Designing a minibinder for a Musa ankyrin repeat protein

The target, an ankyrin repeat-containing protein from Musa, or possibly one domain of it: MELVPELFTPMNRELLEAARSGDTNILGTSIPDVHVTAGGNSMLHIAAKQGHTDFCKRVLDLQPLLLPLKNARGDTPLHIAARAGHHQLVNDLISTATERSAQGDDRVRSLVQMANDVRNTALHEAVQNGHEQVVDALMAKAPGVSAVANNVNGVSPLFMAVECESVPIVRRLLEAGEASCDGPNGQTALHSAVLRNHGQYINYTSM

The starting binder, 81 residues long: MTVEEFREYLKNQKNKELKEFVEYLLKKGFYPAALVKILGKSSKSIEVILKELKKGDIEYGIDEDDLDMLEEFYKEFKKSR

Co-folded model of the target and the binder:
């Protein structure tokens, strides 16, 4: 295993506590190094978990390269915001990707499609945790995200929504029009709905 | 700490289970500076080290999510043995 300890600076208490509380006062006009915790969490990861939208915006102004940074779980800040249900922050993170790149659409698509170590995208995380407004934000900002066949164990966001029995999320994903029904071992979302004996899902899933 | 210095530290580690767990954490992307603080209690079991980390104030360089990761990865590590 190759260690690159000099690539990032160890997180310090001042920056850690600022990120946890959303206190922008200590950020100043520049932060020369990328600070990470033992588990690879940057200030952006920590603030994203808490939903500190203004703090995240300030950090991204200073350190835009944190946006695609993965921690030891493979989570980007977008994964963490989506898992936590912070839909306003999800909107802002995606908008930042658009604003900061000449290939804004490609940058947004790349960010939204990034998979963590369990091969979940941010959309999978939102679906798994029942965060309807985050699903809306991801689909509005990255319209095709639900249609991309997820290579995470063959499980699509739609299949996951059916397994979680999240009728409102199933409806949202189907209304996007091109959602993948793929599931494990060739099983589709329709097969899963029938096995769970929830007839209402049969009318919403397509083959 | 350099990669070479950390590898030398691991070679001198007598607690084989702790050494194996630290190597597992490195594969997961944990940073060596924080791992040295965990290893500083080399005569203790991993369970004791994790309990001490949970009891104390969150140390510089270790956040709540890092502690959650450590517990999760330790459970995975035990299952793989």
């Amino acid at each position: 295993m190759e260690l690159v300890p000099e690539l990032f600076t160890p997180m310090n208490r001042e920056l850690l506590e600022a990120a946890r509380s959303g206190d922008t006062n200590i950020l100043g006009t520049s932060i020369p190094d990328v600070h990470v915790t033992a588990g690879g969490n940057s200030m952006l990861h920590i603030a994203a978990k808490q939903g500190h939208t203004d703090f995240c915006k300030r950090v991204l102004d200073l350190q835009p390269l944190l946006l695609p940074l993965k921690n030891a779980r493979g989570d980007t800040p977008l994964h963490i915001a989506a898992r936590a249900g912070h839909h306003q922050l999800v909107n802002d993170l995606i908008s930042t990707a658009t604003e900061r790149s000449a290939q804004g659409d490609d940058r947004v698509r790349s960010l939204v499609q990034m998979a963590n170590d369990v091969r979940n995208t941010a959309l999978h995380e939102a679906v798994q945790n029942g965060h309807e407004q985050v699903v809306d934000a991801l689909m509005a900002k990255a319209p095709g995200v639900s249609a991309v066949a997820n290579n995470v164990n063959g499980v699509s966001p739609l299949f996951m929504a059916v397994e979680c029995e999240s009728v409102p999320i199933v409806r949202r994903l189907l209304e996007a029009g091109e959602a993948s029904c793929d599931g494990p071992n060739g099983q589709t979302a329709l097969h899963s709905a029938v096995l769970r004996n929830h007839g209402q899902y049969i009318n919403y899933t397509s083959m | 700490m350099t990669v070479e210095e950390f590898r030398e530290y691991l070679k001198n580690q007598k607690n084989k289970e702790l050494k194996e767990f630290v190597e597992y954490l490195l594969k997961k992307g944990f940073y060596p500076a924080a791992l040295v603080k965990i290893l500083g209690k080399s005569s203790k079991s991993i369970e004791v080290i994790l309990k001490e980390l949970k009891k104390g104030d969150i140390e510089y360089g270790i956040d709540e999510d890092d502690l959650d990761m450590l517990e999760e990865f330790y459970k995975e590590f035990k299952k793989s043995r």

The site includes the target's V36 to N41 loop, with P10, N12 and R13 nearby, greasy L16 and I46, and positively charged R20, K49 and R73. Every structure and binding effect here is computed, not measured. Each step alters the working design, the best so far, and substitutions always refer to the binder.

We begin with Y60->P, at a loop tyrosine with no steady target contact. Is it predicted to weaken binding?

Result: No, binding is about unchanged. The proline rests against target R13 without evident benefit, and Y60 stays.

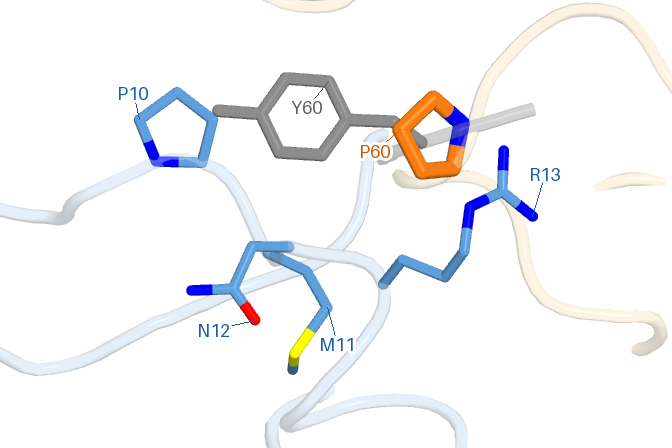
Y60->P beside target P10 to R13, with the old side chain gray, the new one orange and target residues blue. These views use one predicted model apiece and draw its polar contacts as dashes; the description keeps to bonds found in a majority of the models.

In L26->K/M69->D, both helical positions, the leucine grazes target L3 and the methionine lies against target G39, A72 and R73. Is this bad news for predicted binding?

Result: Yes, binding suffers. K26 has no steady partner, and D69 forms a salt bridge with R73 but leaves G39 and A72. The binder shifts, and its D63 and D65 lose bridges to target R20 and R73. Either substitution could be responsible, and neither is kept.

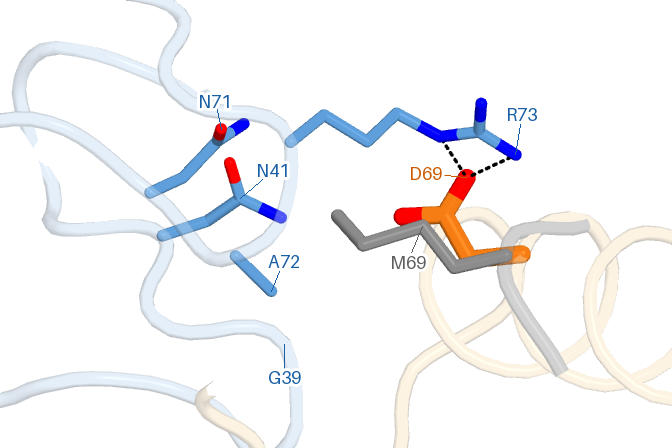
M69->D near target G39, A72 and R73.

F30->L replaces a loop phenylalanine covering target A38, G39 and A72. Which is expected to bind more strongly, variant or working design?

Result: The working design. Leucine misses A72, and binder G61 loses its backbone hydrogen bond to target A38. The ring's reach probably helps seat the binder.

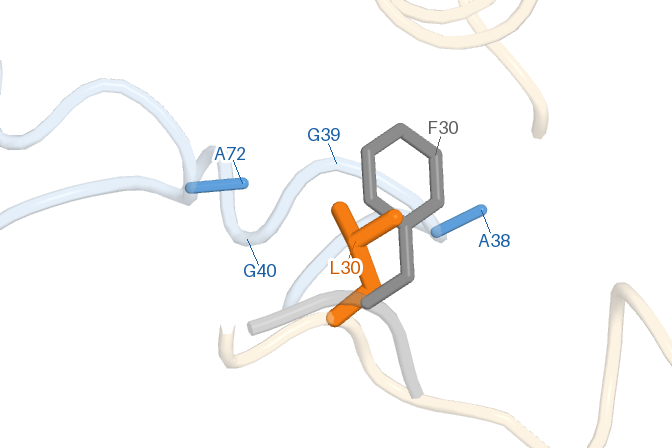
F30->L near target A38, G39 and A72.

E64->D shortens a helix glutamate that only brushes target R20. Is it a predicted improvement?

Result: No, roughly equal. Aspartate forms a salt bridge with R20, and binder F73 meets target A72, but water may compete for such a charge pair. E64 stays.

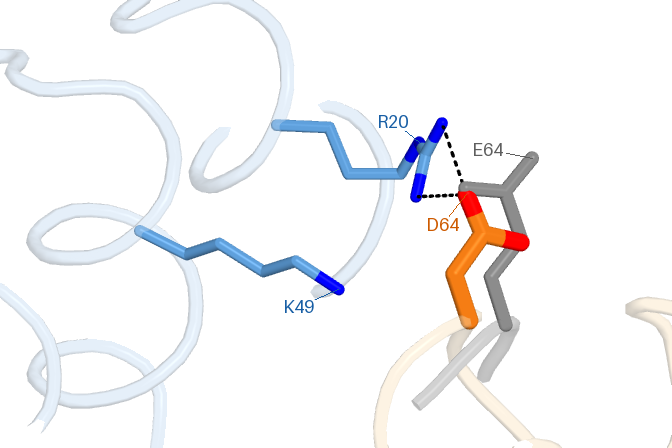
E64->D near target R20 and K49.

F30->L/D65->Q combines the leucine at 30 with a change to a helix aspartate that hydrogen-bonds to target N41 and pairs with target K49 and R73. Is predicted binding better, worse or the same?

Result: Worse. L30 touches only A38, and neutral Q65 merely leans on N41. Since F30->L hurts alone, the cost of losing the charge is unclear. Both are discarded.

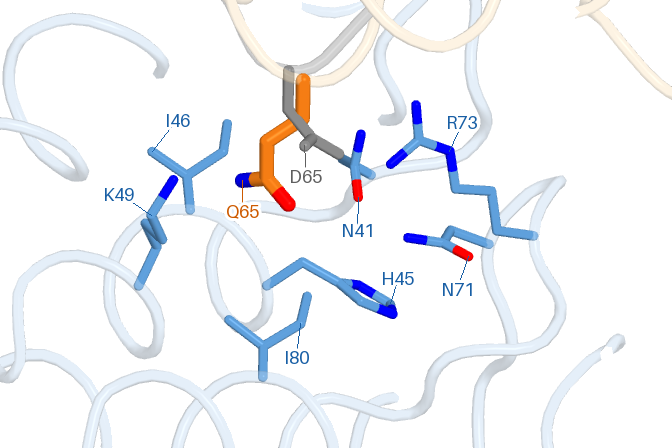
D65->Q near target N41, K49 and R73.

R7->E reverses a charge in the first helix that has no steady target partner. Does computed binding rise?

Result: No, it stays about flat. Glutamate finds no partner either, which likely explains the indifference. R7 stays.

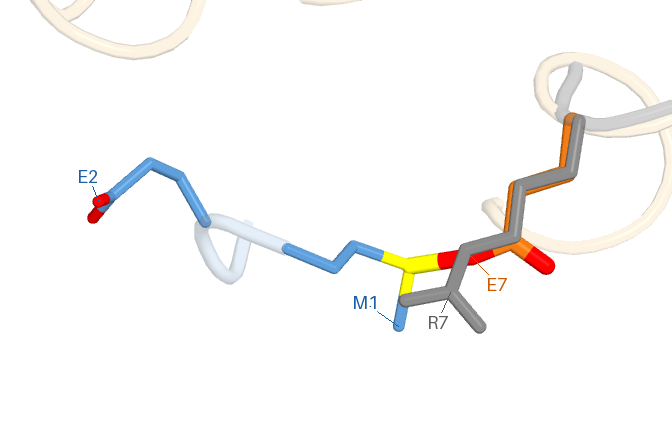
R7->E with target M1 and E2.

F30->V puts a small, branched side chain where the ring spans target A38, G39 and A72. Does the modelled binder become weaker?

Result: Yes, weaker. Valine reaches only A38, and binder D65 loses its bonds to target N41 and R73. As with leucine, the side chain seems too small for the patch, so F30 remains.

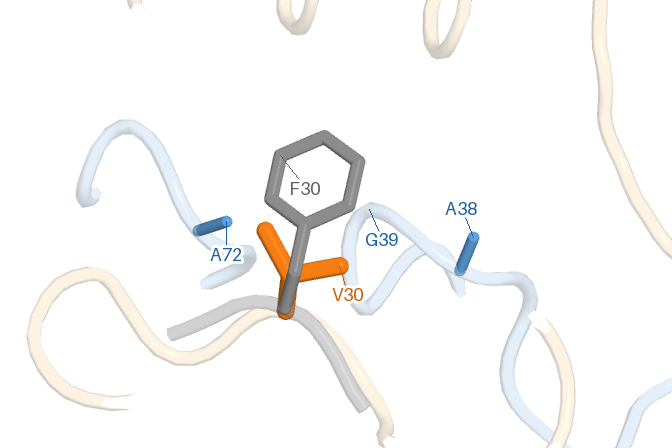
F30->V near target A38, G39 and A72.

R7->H/D63->L changes that unpartnered arginine and a loop aspartate that touches target L16 and pairs with target R20. Should we expect bad news for binding?

Result: Yes, binding suffers. L63 meets target L16, T37 and I46 but cannot form the salt bridge. With H7 making no steady contact, position 63 is the likelier cause, though it is not tested alone. Neither is kept.

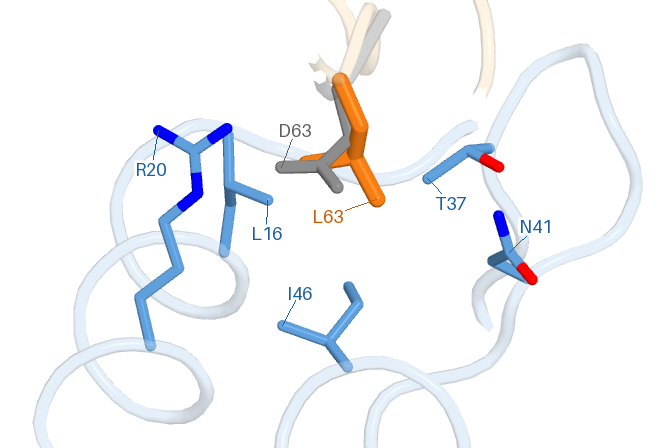
D63->L among target L16, R20, T37 and I46.

Y31->Q replaces a loop tyrosine that lies against target F8, V36 and G40, its backbone hydrogen-bonded to target A38. Which binds more strongly in the prediction, variant or working design?

Result: The variant, by a wide margin, and it becomes the working design. Glutamine keeps the backbone bond and sits against V36 and A38. Binder F73 meets target A72, while D63 loses its bridge to target R20 and D66 its bond to target N41. The contacts do not explain so large a gain; perhaps the slimmer side chain fits the loop more easily.

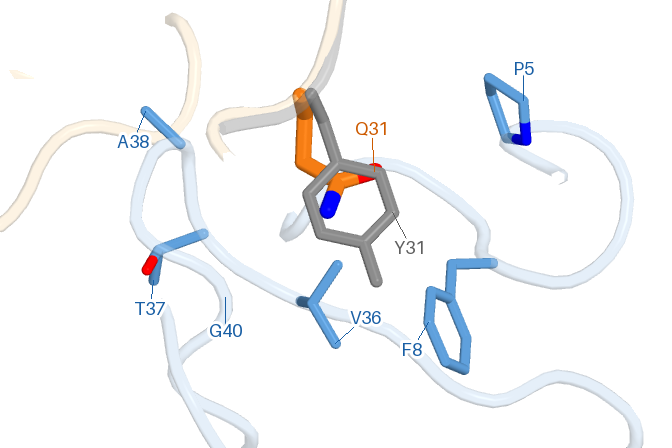
Y31->Q near target F8, V36, A38 and G40.

Y60->P/I62->F changes the unengaged loop tyrosine and an isoleucine that skims target A38. Is the variant expected to improve on the working design?

Result: Yes, and both are carried forward. P60 rests on target N12 and R13, F62 settles against A38, and binder D63 regains target R20. Proline alone was neutral in the earlier background, so the gain may come from phenylalanine or from the combination.

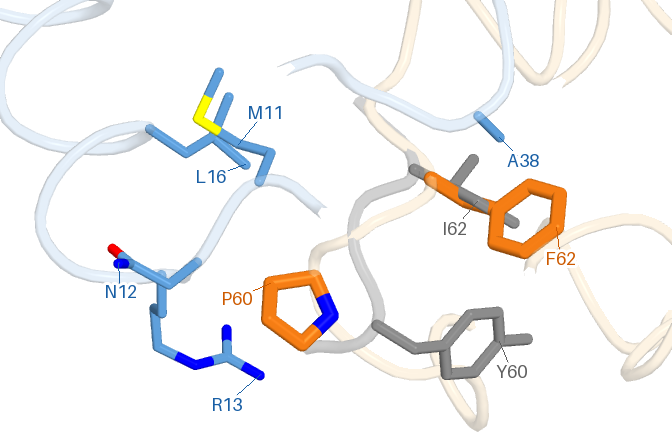
Y60->P/I62->F near target N12, R13 and A38.

G61->P replaces a loop glycine whose backbone hydrogen-bonds to target A38. Is modelled binding better, worse or the same?

Result: Better, and P61 joins the working design. The bond survives, the ring meets target P10 and T37, and binder D57 pairs with target R13. Proline probably stiffens the loop in a useful shape while adding contact surface.

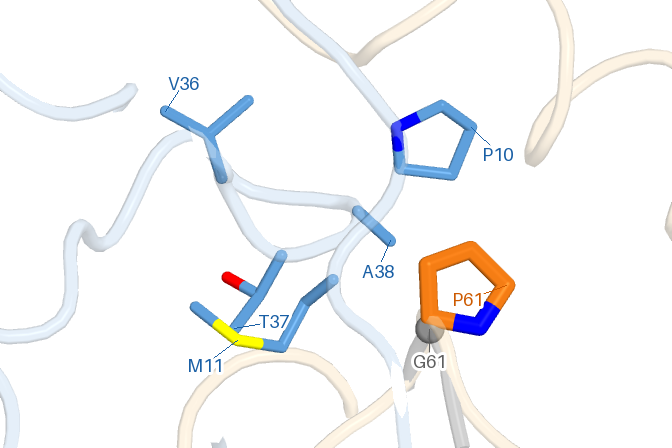
G61->P near target P10, T37 and A38.

D65->Y removes the aspartate now bonded to target N41 and paired with target R73. Does predicted binding rise?

Result: No, it falls. Tyrosine lies against target N41 and K49 and hydrogen-bonds to target D75 and R83, but the salt bridge goes and binder M69 leaves target G39. A compact acid seems to suit this positive patch better, so D65 stays.

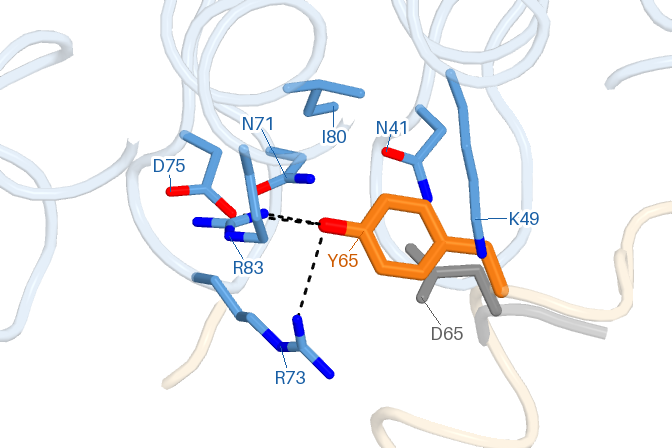
D65->Y near target N41, K49, R73, D75 and R83.

F30->Y/Q31->N adds a hydroxyl to the ring over target A38, G39 and A72, and shortens the glutamine touching target V36 and A38. Is weaker binding predicted?

Result: Yes, weaker. Y30 retains the ring's contacts, while N31 holds A38 but loses V36. The shorter reach or the hydroxyl could be the cost, and both substitutions are dropped.

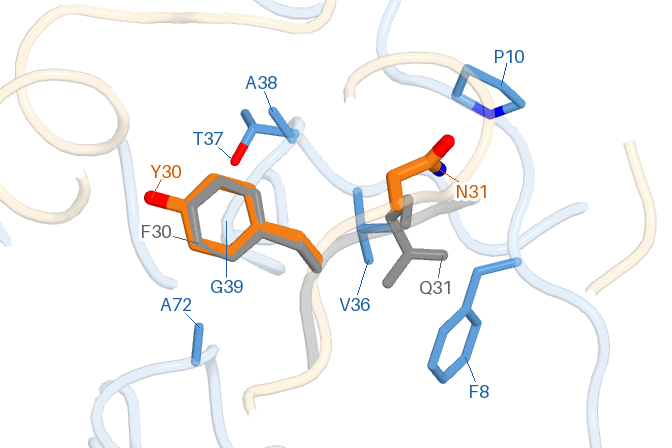
F30->Y/Q31->N near target V36, A38, G39 and A72.

A34->M enlarges a helix alanine that sits against target A38. Is that bad news for computed binding?

Result: Yes, binding suffers. Methionine still touches only A38, while contacts rearrange nearby: binder P60 leaves target N12 and R13, and E59 replaces D57 as R13's salt-bridge partner. The bulk may crowd the interface, so A34 stays.

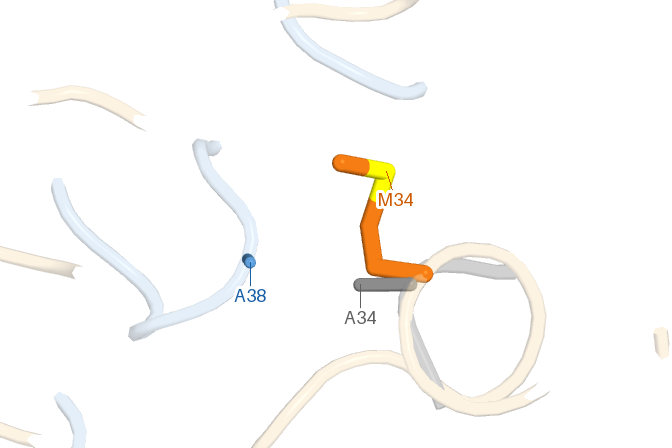
A34->M beside target A38.

E59->Q/D63->F neutralizes two loop acids, one grazing target R13, the other touching target L16 and paired with target R20. Which is predicted to bind more strongly, variant or working design?

Result: The working design. Q59 has no steady contact. F63 spreads over target M11, R13, L16 and T37, but the R20 bridge is lost, as is binder D57's bridge to R13. This echoes the leucine at 63, though again a second substitution clouds the cause.

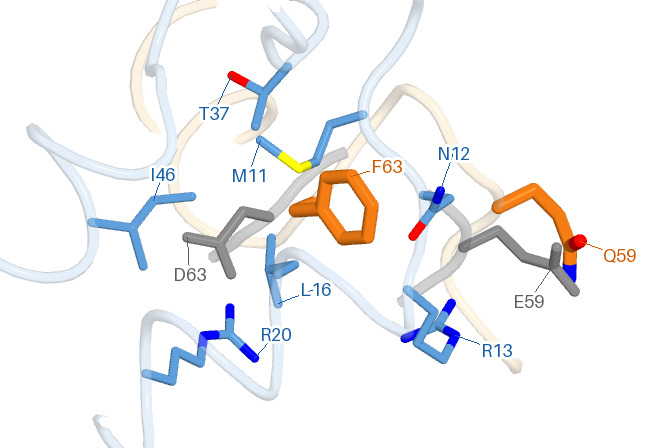
E59->Q/D63->F near target M11, R13, L16, R20 and T37.

The best design carries Y31->Q/Y60->P/G61->P/I62->F and has a confidently modelled interface, with far better predicted binding than the start: MTVEEFREYLKNQKNKELKEFVEYLLKKGFQPAALVKILGKSSKSIEVILKELKKGDIEPPFDEDDLDMLEEFYKEFKKSR

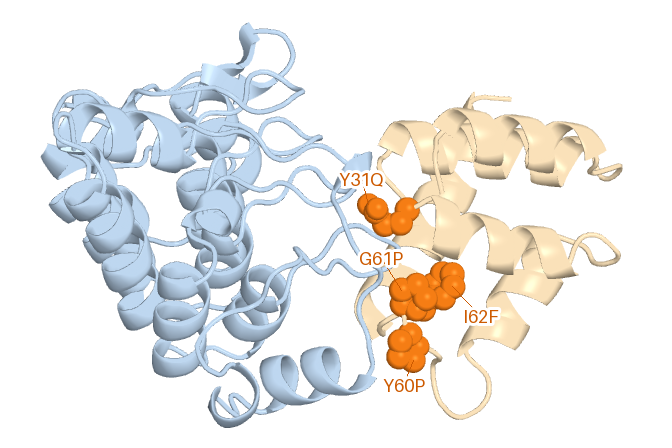
The final complex, target pale blue and binder pale orange, with side chains that differ from the start as orange spheres.

What does this target want? The predictions favor a close fit around its A38: phenylalanine at binder position 30, glutamine rather than tyrosine at 31, a small alanine at 34, and backbone hydrogen bonds from 31 and 61. They favor proline at 61 against target P10 and T37, with P60 and F62, adopted together, on either side.

They also favor keeping acids opposite the target's arginines, most clearly D65 at R73 and, less certainly, D63 at R20. Binder D57 pairs with target R13, D66 bonds to the central loop, and M69, E72 and F73 gather at target R73, though none of these is tested alone. Avoid shrinking 30, enlarging 34, or trading the acids at 63 and 65 for bulky side chains, even when that brings new contacts.